# Swaps in a minibinder against a bacterial WD40 repeat protein

The target was a bacterial WD40 repeat domain-containing protein.

Target sequence: MRRLLVATLTTITLSAAHLLLTPTWSLSQAGGGQVTVTPTTDKVIAWSAAGGGVEESLQPGESIVTSGSRGHTGFVQTTHRLLGFSAGLRQWREVRLGVEERVGHHQLQPFLILAHTNQQVYGFQETRGHWTSVALGPNELVSQLRGHGHVAVAVTNERALGFSTYTGGFFDIAWTPQERVLSIDGGQNAMVVRTSSRTVIFKSQSNGWTEVR

Starting binder: NNEDYVQSYLNPSPETQEKQDKLPELYRQAMIAIRLASGGDDDDDGKLSPAEQAVQQMQLRMMNQIEAEQQ

Folding the sequences together gives this model.
């Protein structure tokens, strides 16, 4: 059994490498298209270019606070949880909110969601249908969320947290005590944070921040 | 100069942008193919399988190559 699964995964990996090397799979053939999220009284439904709606039922007493979609990604905040939808996988995935956890803001991009609460920063990677989180410190407050393309950043009074659709993890860079964030700009695959002391870049393919003098 | 370096990431050339725009869909198709080969198994604990790790590493390498070619 395990040998068959390993051999199958190896074959798929080689086939996937050929897909990555060929100049064109039509993006329209490979994508689910624009996602639409339809909330109802007892469920949310995600629609994409092909296939029927994908439903996620609400619990009794659960109500929708906000919903949206962008590109291949759907987002719902309820009184109980955050929901991320992956059009590629046709899946809803949840993170449940704690008893004292209060949602602040979110950033919705074609392949990612970044959201924060008073306790956590959450990142959703559409390509894997997966939520990752990082805990905030006891006096740490998120002041800005910015996203662009395949990257996003959460800025707090202690650090910047970068998130990428490719790596799906959080990587931070800590501020010095007098350092102030002056601007945040984004391209499709990089976020640039300029501070009173330095310029730092978070790239979608990297495992960390790069300082530019 | 350093601002030119920063701008190359914020506003890449149209050719670089086009190459970079294609990679997310190729990555998604590879990840979907791996999922289909496993028969839709729900044992995903959030960790990347060896095949998924190989695809991710290839994607990251291709992004770095495109970046290097822009220079």
């Amino acid at each position: 059994m395990r040998r068959l699964l390993v051999a199958t995964l190896t074959t798929i990996t080689l086939s996937a490498a050929h897909l990555l090397l060929t100049p064109t799979w039509s993006l329209s053939q490979a994508g689910g298209g624009q996602v639409t999220v339809t909330p109802t009284t007892d469920k949310v439904i995600a629609w994409s270019a092909a296939g029927g709606g994908v439903e996620e039922s609400l619990q009794p007493g659960e109500s929708i606070v906000t919903s949206g979609s962008r590109g291949h990604t759907g987002f719902v905040q309820t009184t109980h949880r955050l929901l991320g939808f992956s059009a590629g996988l046709r899946q809803w995935r949840e993170v449940r909110l704690g008893v004292e956890e209060r949602v602040g803001h979110h950033q919705l991009q074609p392949f990612l969601i970044l959201a924060h609460t008073n306790q956590q920063v959450y990142g959703f990677q559409e390509t894997r249908g997966h939520w990752t989180s990082v805990a905030l410190g006891p006096n740490e407050l998120v002041s800005q969320l910015r996203g662009h393309g395949h990257v996003a950043v959460a800025v707090t009074n202690e650090r910047a947290l970068g998130f990428s659709t490719y790596t799906g993890g959080f990587f931070d860079i800590a501020w010095t005590p007098q350092e102030r964030v002056l601007s945040i700009d984004g391209g499709q695959n990089a976020m640039v944070v300029r501070t009173s002391s330095r310029t730092v870049i978070f790239k979608s393919q990297s495992n960390g921040w790069t300082e530019v003098r | 100069n350093n601002e030119d370096y920063v701008q190359s990431y914020l506003n890449p050339s149209p050719e670089t942008q086009e190459k970079q725009d294609k990679l997310p869909e190729l990555y998604r198709q590879a990840m979907i193919a791996i999922r289909l080969a496993s028969g839709g198994d729900d044992d995903d604990d959030g960790k990347l399988s060896p095949a998924e790790q190989a695809v991710q590493q290839m994607q990251l390498r291709m992004m770095n190559q495109i970046e290097a070619e822009q220079q």

All structures and outcomes here were computed, with a prediction, not an assay, deciding each verdict.

## The binder's loop and first helix

The first design carried G46D, which was computed to be roughly flat for binding against the starting sequence. Gly46, in the binder's loop, had made a backbone hydrogen bond to target Arg128, whereas Asp46 only grazed target His130. The neighbouring binder Asp45 gained backbone hydrogen bonds to both residues and a salt bridge to target Arg93, which may have compensated. The swap was not kept.

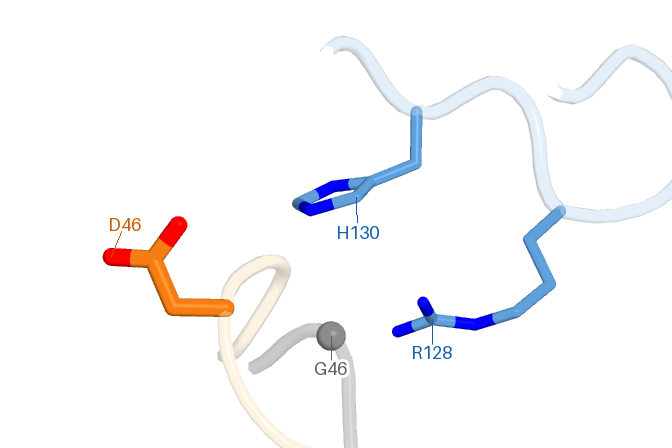
G46D beside target Arg128 and His130, with the old side chain gray, the new one orange and the target's residues blue. Only one of the repeated predictions is pictured each time, with dashes for its possible hydrogen bonds; the text follows the consensus of the predictions, so the two can differ.

Y9Q, in helix 1, was predicted to bind far better than the start. Tyr9 had packed against target Ala190, Ile201 and Lys203, all of which the smaller glutamine touched only lightly, and the binder shifted its pose. No new contact explained the gain, although removing a bulky ring may have let the helix settle more favorably. This design became the parent sequence, the best so far and the basis for subsequent swaps.

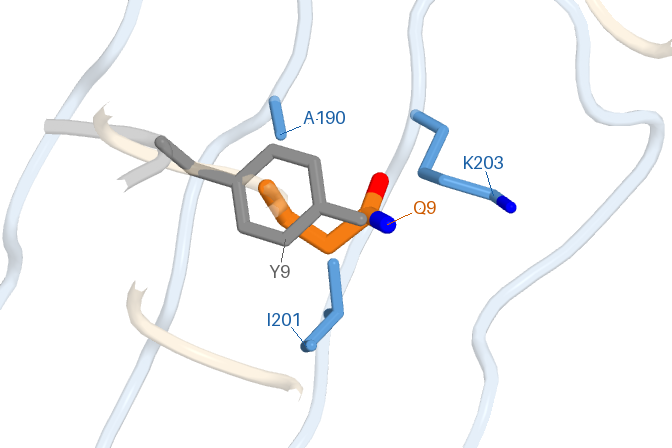
Y9Q with target Ala190, Ile201 and Lys203.

## The second and third helices

Predicted affinity went down with N64Y. In helix 3, Asn64 had hydrogen-bonded to target Gln205, but the tyrosine found no stable partner. The pose shifted, and although new hydrogen bonds formed elsewhere, the binder's loop lost links to target Arg93 and Arg128. The large ring was apparently a poor substitute for a short amide, and the parent sequence was retained.

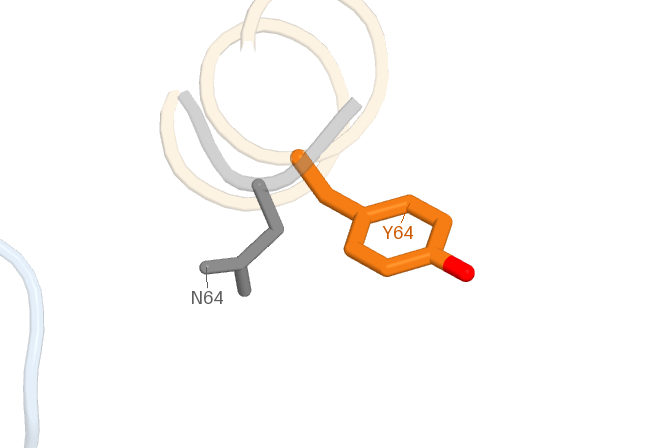
N64Y, with the old binder laid onto the new pose and no target residue near enough to draw.

With E25Q, modelled binding stayed about where it was. Glu25, in helix 2, had only brushed target His72, and the glutamine made no lasting contact. The negative charge at this peripheral position therefore seemed to contribute little, and the swap was not adopted.

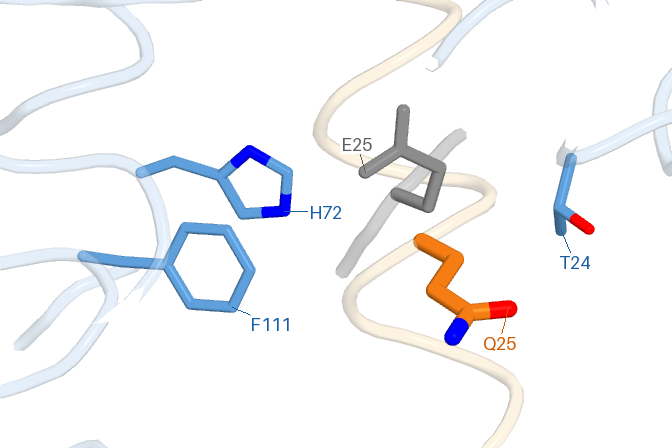
E25Q with target Thr24, His72 and Phe111.

A design combining Y27D and M62Y was built from the parent sequence and was predicted to be the weaker binder. Tyr27, in helix 2, had packed on target Thr127 and Tyr166 and hydrogen-bonded to the backbone of the latter; the short, charged aspartate kept only a slight touch on Thr127. Binder position 62, in helix 3, had no persistent contact as either methionine or tyrosine. Losing the Tyr27 ring was the likelier cause, but the swaps were not tested separately, and both were dropped.

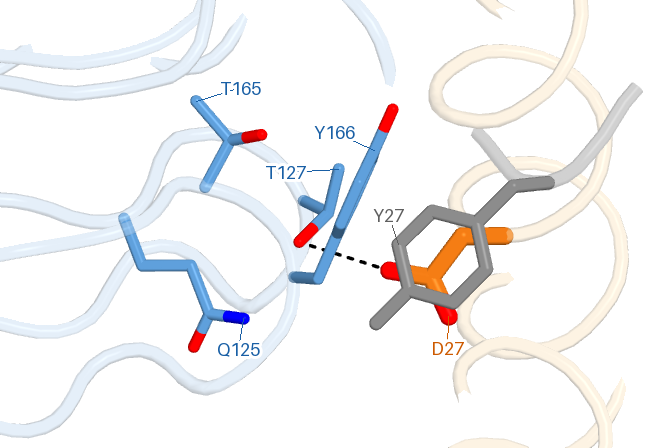
Y27D with target Gln125, Thr127, Thr165 and Tyr166.

Applied to the parent sequence, L36F disfavored binding in the prediction. Neither leucine nor phenylalanine at this helix 2 position made steady contact with the target, so the contacts left the decline unexplained. Leu36 was retained.

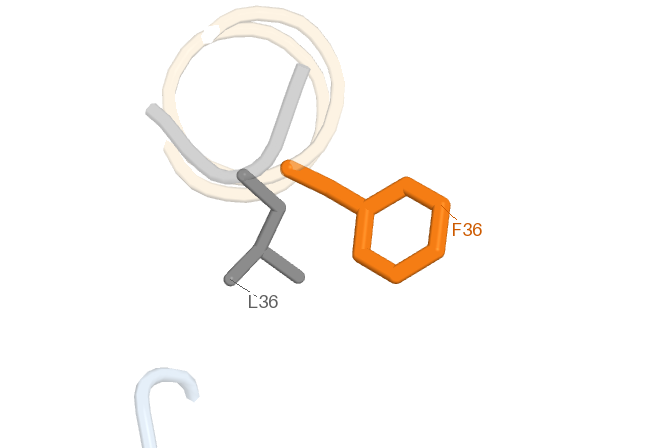
L36F, with the old binder laid onto the new pose and no target residue within drawing range.

## Contacts along the target's strands and loops

L10Q was computed to be strongly negative for binding. Leu10, in helix 1, had lain against Asp185, Gly186 and Val192 on the target's strands. Glutamine kept only the Val192 contact, and the pose moved. A glycine leaves the surface of a strand open for a nonpolar side chain to cover, a role that probably suited leucine better than a polar amide. The swap was rejected.

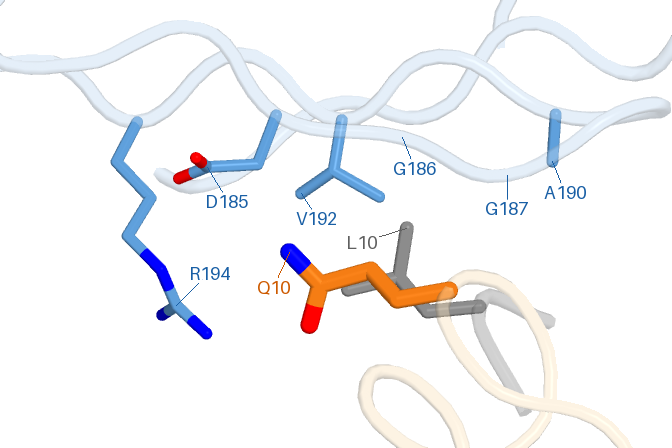
L10Q against the target's strands, including Asp185, Gly186 and Val192.

R28Q was predicted to bind worse than the parent sequence. From helix 2, Arg28 had formed a salt bridge with target Glu126, hydrogen-bonded to the backbone of target Gly31, and packed on His72, Phe111 and Thr127. Glutamine hydrogen-bonded to Glu126 and the Thr127 backbone and packed on target Gly88, Leu89 and Thr127, but it lacked the charge and no longer reached the two rings. These new contacts apparently could not replace the old ones, particularly as binder Tyr5, Tyr27 and Met31 also lost packing. Arg28 stayed.

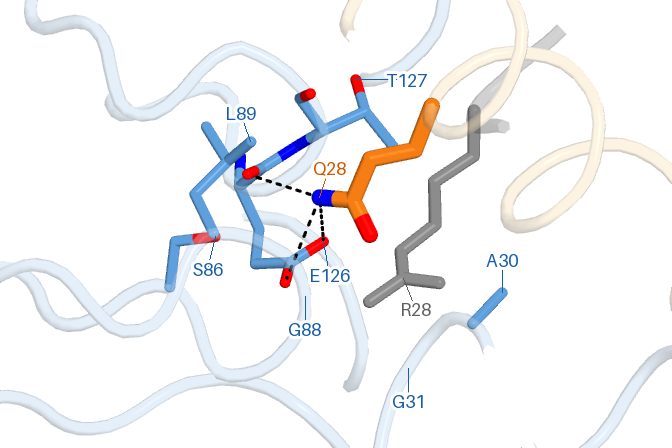
R28Q with nearby target residues, including Gly31, Gly88, Leu89, Glu126 and Thr127.

Predicted affinity fell for the G46Y variant. The tyrosine preserved the backbone hydrogen bond that Gly46 had made to target Arg128 and added packing on His130. However, the pose shifted, and binder Asp44 lost its salt bridge to target Arg93. Since aspartate had been tolerated here in the starting sequence, the difficulty may have been the ring's bulk more than the loss of glycine. The parent sequence was unchanged.

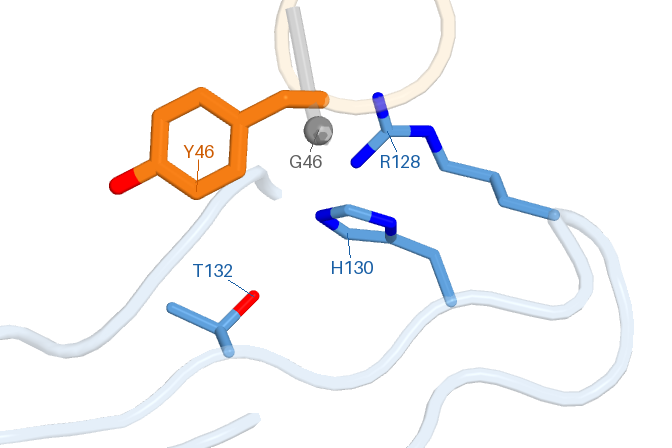
G46Y with target Arg128, His130 and Thr132.

With E67M, modelled binding dropped steeply. Glu67, late in helix 3, had made a salt bridge to target Lys203 and a hydrogen bond to Gln205. Methionine, uncharged and poor at hydrogen bonding, merely skimmed Gln205. The pose shifted and binder Tyr5, Leu60 and Met63 each lost a contact, suggesting that the carboxylate had helped hold the binder in position. Glu67 was kept.

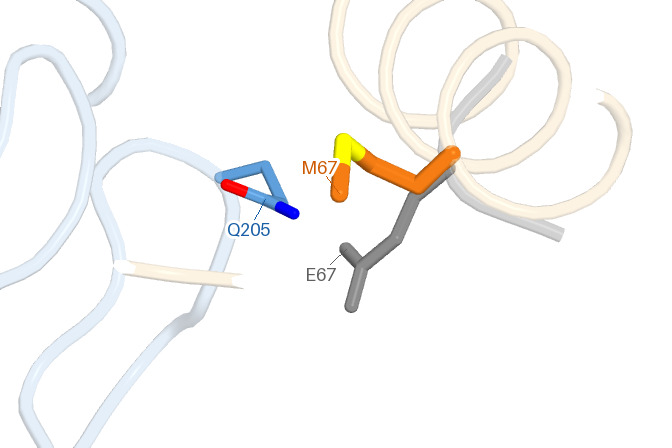
E67M near target Gln205, with the old binder laid onto the new pose.

The Q20I variant was predicted to be a much weaker binder than the parent sequence. Gln20, in helix 2, had only just reached target Asn189, whereas isoleucine packed against it; elsewhere, binder Leu60 lost contact with target Thr167. These small changes did not account well for so large a decline, though a branched nonpolar group may have been an unsuitable neighbour for the asparagine's amide. The swap was discarded.

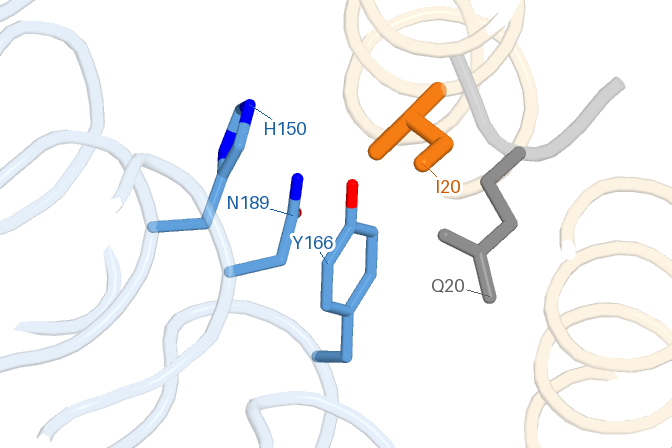
Q20I with target His150, Tyr166 and Asn189.

N64A, applied to the parent sequence, was computed to disfavor binding. Alanine could not make the hydrogen bond from Asn64 to target Gln205 and gained nothing in its place. Because both a small and a large replacement had lost this bond and fared worse, the bond itself was probably what mattered. Asn64 remained.

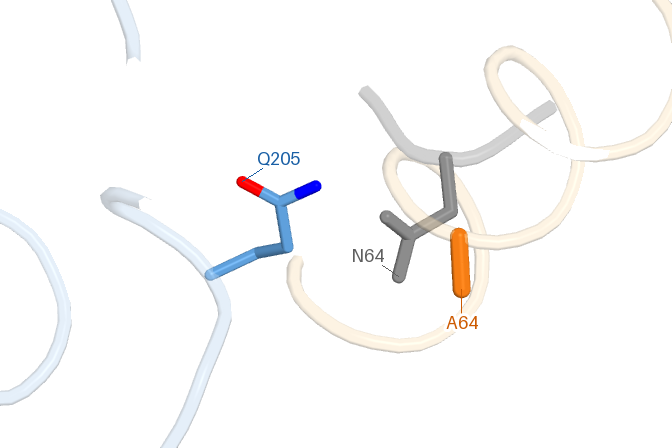
N64A beside target Gln205.

Together, Y5G and I32K were computed to be heavily negative for binding. Tyr5, in helix 1, had packed on target Ile201 and Val212, and Ile32, in helix 2, on target Gly88. The variant could not be placed on the target with confidence, so its contacts were unknown. Glycine removes a ring and tends to loosen a helix, while lysine brings charge to a nonpolar contact; either or both could have been responsible. Neither was carried forward.

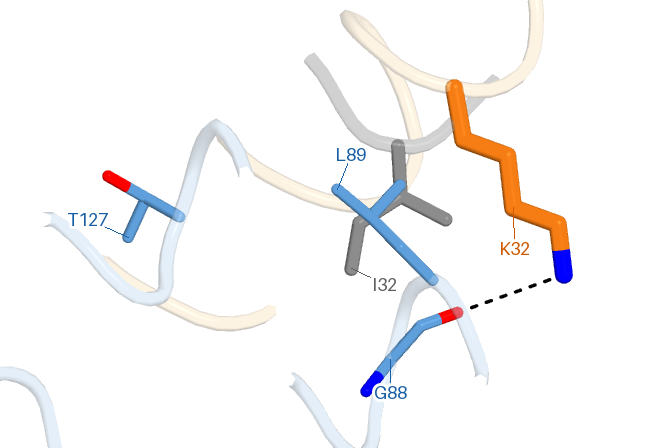
I32K with target Gly88, Leu89 and Thr127.

## The surface around target Tyr166

The design with V6I and P24F was predicted to bind better than the parent sequence. In helix 1, Ile6 packed on target Val192 and Val212, just as the valine had. In helix 2, Phe24 kept the proline's contacts with target Phe111 and His150 and extended to Thr127 and Tyr166. Elsewhere, binder Leu36 gained packing on target Leu89 and binder Glu52 a salt bridge to Arg128, while binder Tyr5 and Leu60 each lost a contact. A ring among three target rings offered a plausible explanation, but neither swap was isolated. Both entered the new parent sequence.

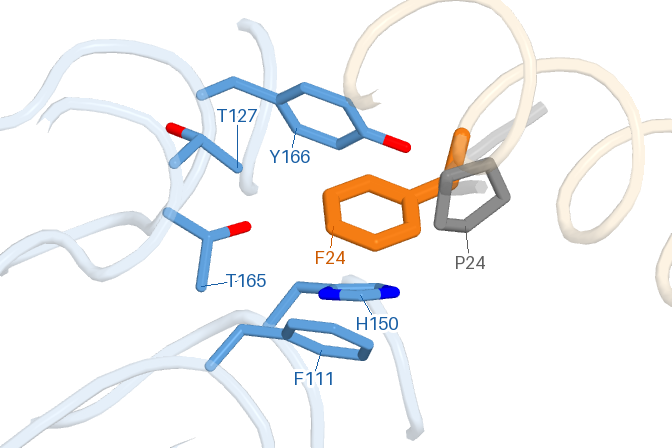
P24F among target Phe111, Thr127, His150, Thr165 and Tyr166.

Predicted affinity rose over that parent sequence with Q59F. Gln59, in helix 3, had packed on target Tyr166 and hydrogen-bonded to it; the phenylalanine instead rested on Ala16, in a largely nonpolar target helix. Tyr166 gained packing from binder Leu60 and a backbone hydrogen bond with binder Phe24, which also reached target Thr165. The benefit may thus have come both from covering a nonpolar surface and from a closer fit around Tyr166. The swap was kept.

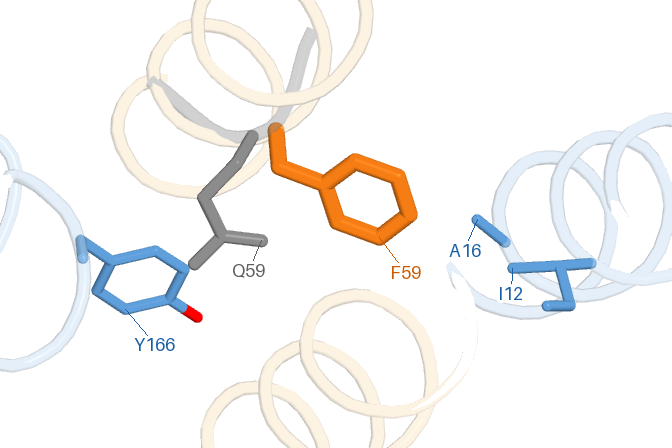
Q59F with target Ile12, Ala16 and Tyr166, the old binder laid onto the new pose.

## What the target wants from a binder

The best design carried V6I, Y9Q, P24F and Q59F. It was predicted to bind far better than the start, with a confidently modelled interface.

Its sequence: NNEDYIQSQLNPSPETQEKQDKLFELYRQAMIAIRLASGGDDDDDGKLSPAEQAVQQMFLRMMNQIEAEQQ

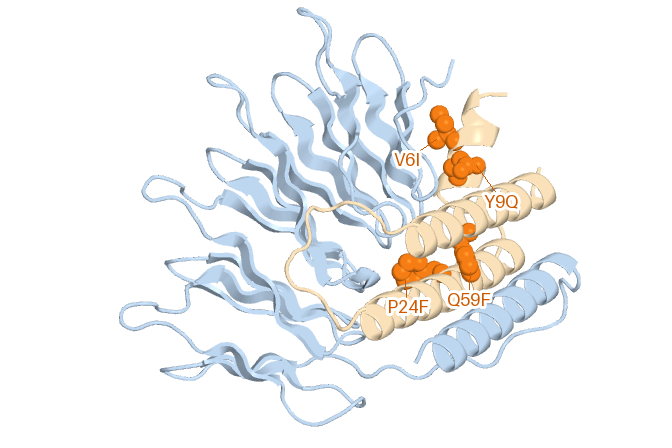
The whole final complex, with the target pale blue, the binder pale orange and the side chains that differ from the start as orange spheres.

On the target's strands, the predictions favored a nonpolar leucine at binder position 10, over Gly186 and Val192, and glutamine in place of tyrosine at position 9. They favored phenylalanine at position 59, against target Ala16. Evidence from paired swaps, and therefore less certain, supported rings at binder positions 24 and 27 around target Tyr166 and nonpolar packing at positions 5, 6 and 32.

The favored polar residues each had a specific partner in the best design: binder Arg28 with target Glu126, Glu67 with target Lys203 and Gln205, Asn64 with target Gln205, and Gln20 with target Asn189. Binder Glu25 appeared to tolerate losing its charge.

The predictions argued against removing those polar partners, putting a polar amide at position 10, or adding rings at positions 36, 46 and 64. Extra contact alone was no guide, since Tyr46 and Ile20 both added packing and lowered predicted affinity, whereas Gln9 gave up packing and raised it greatly.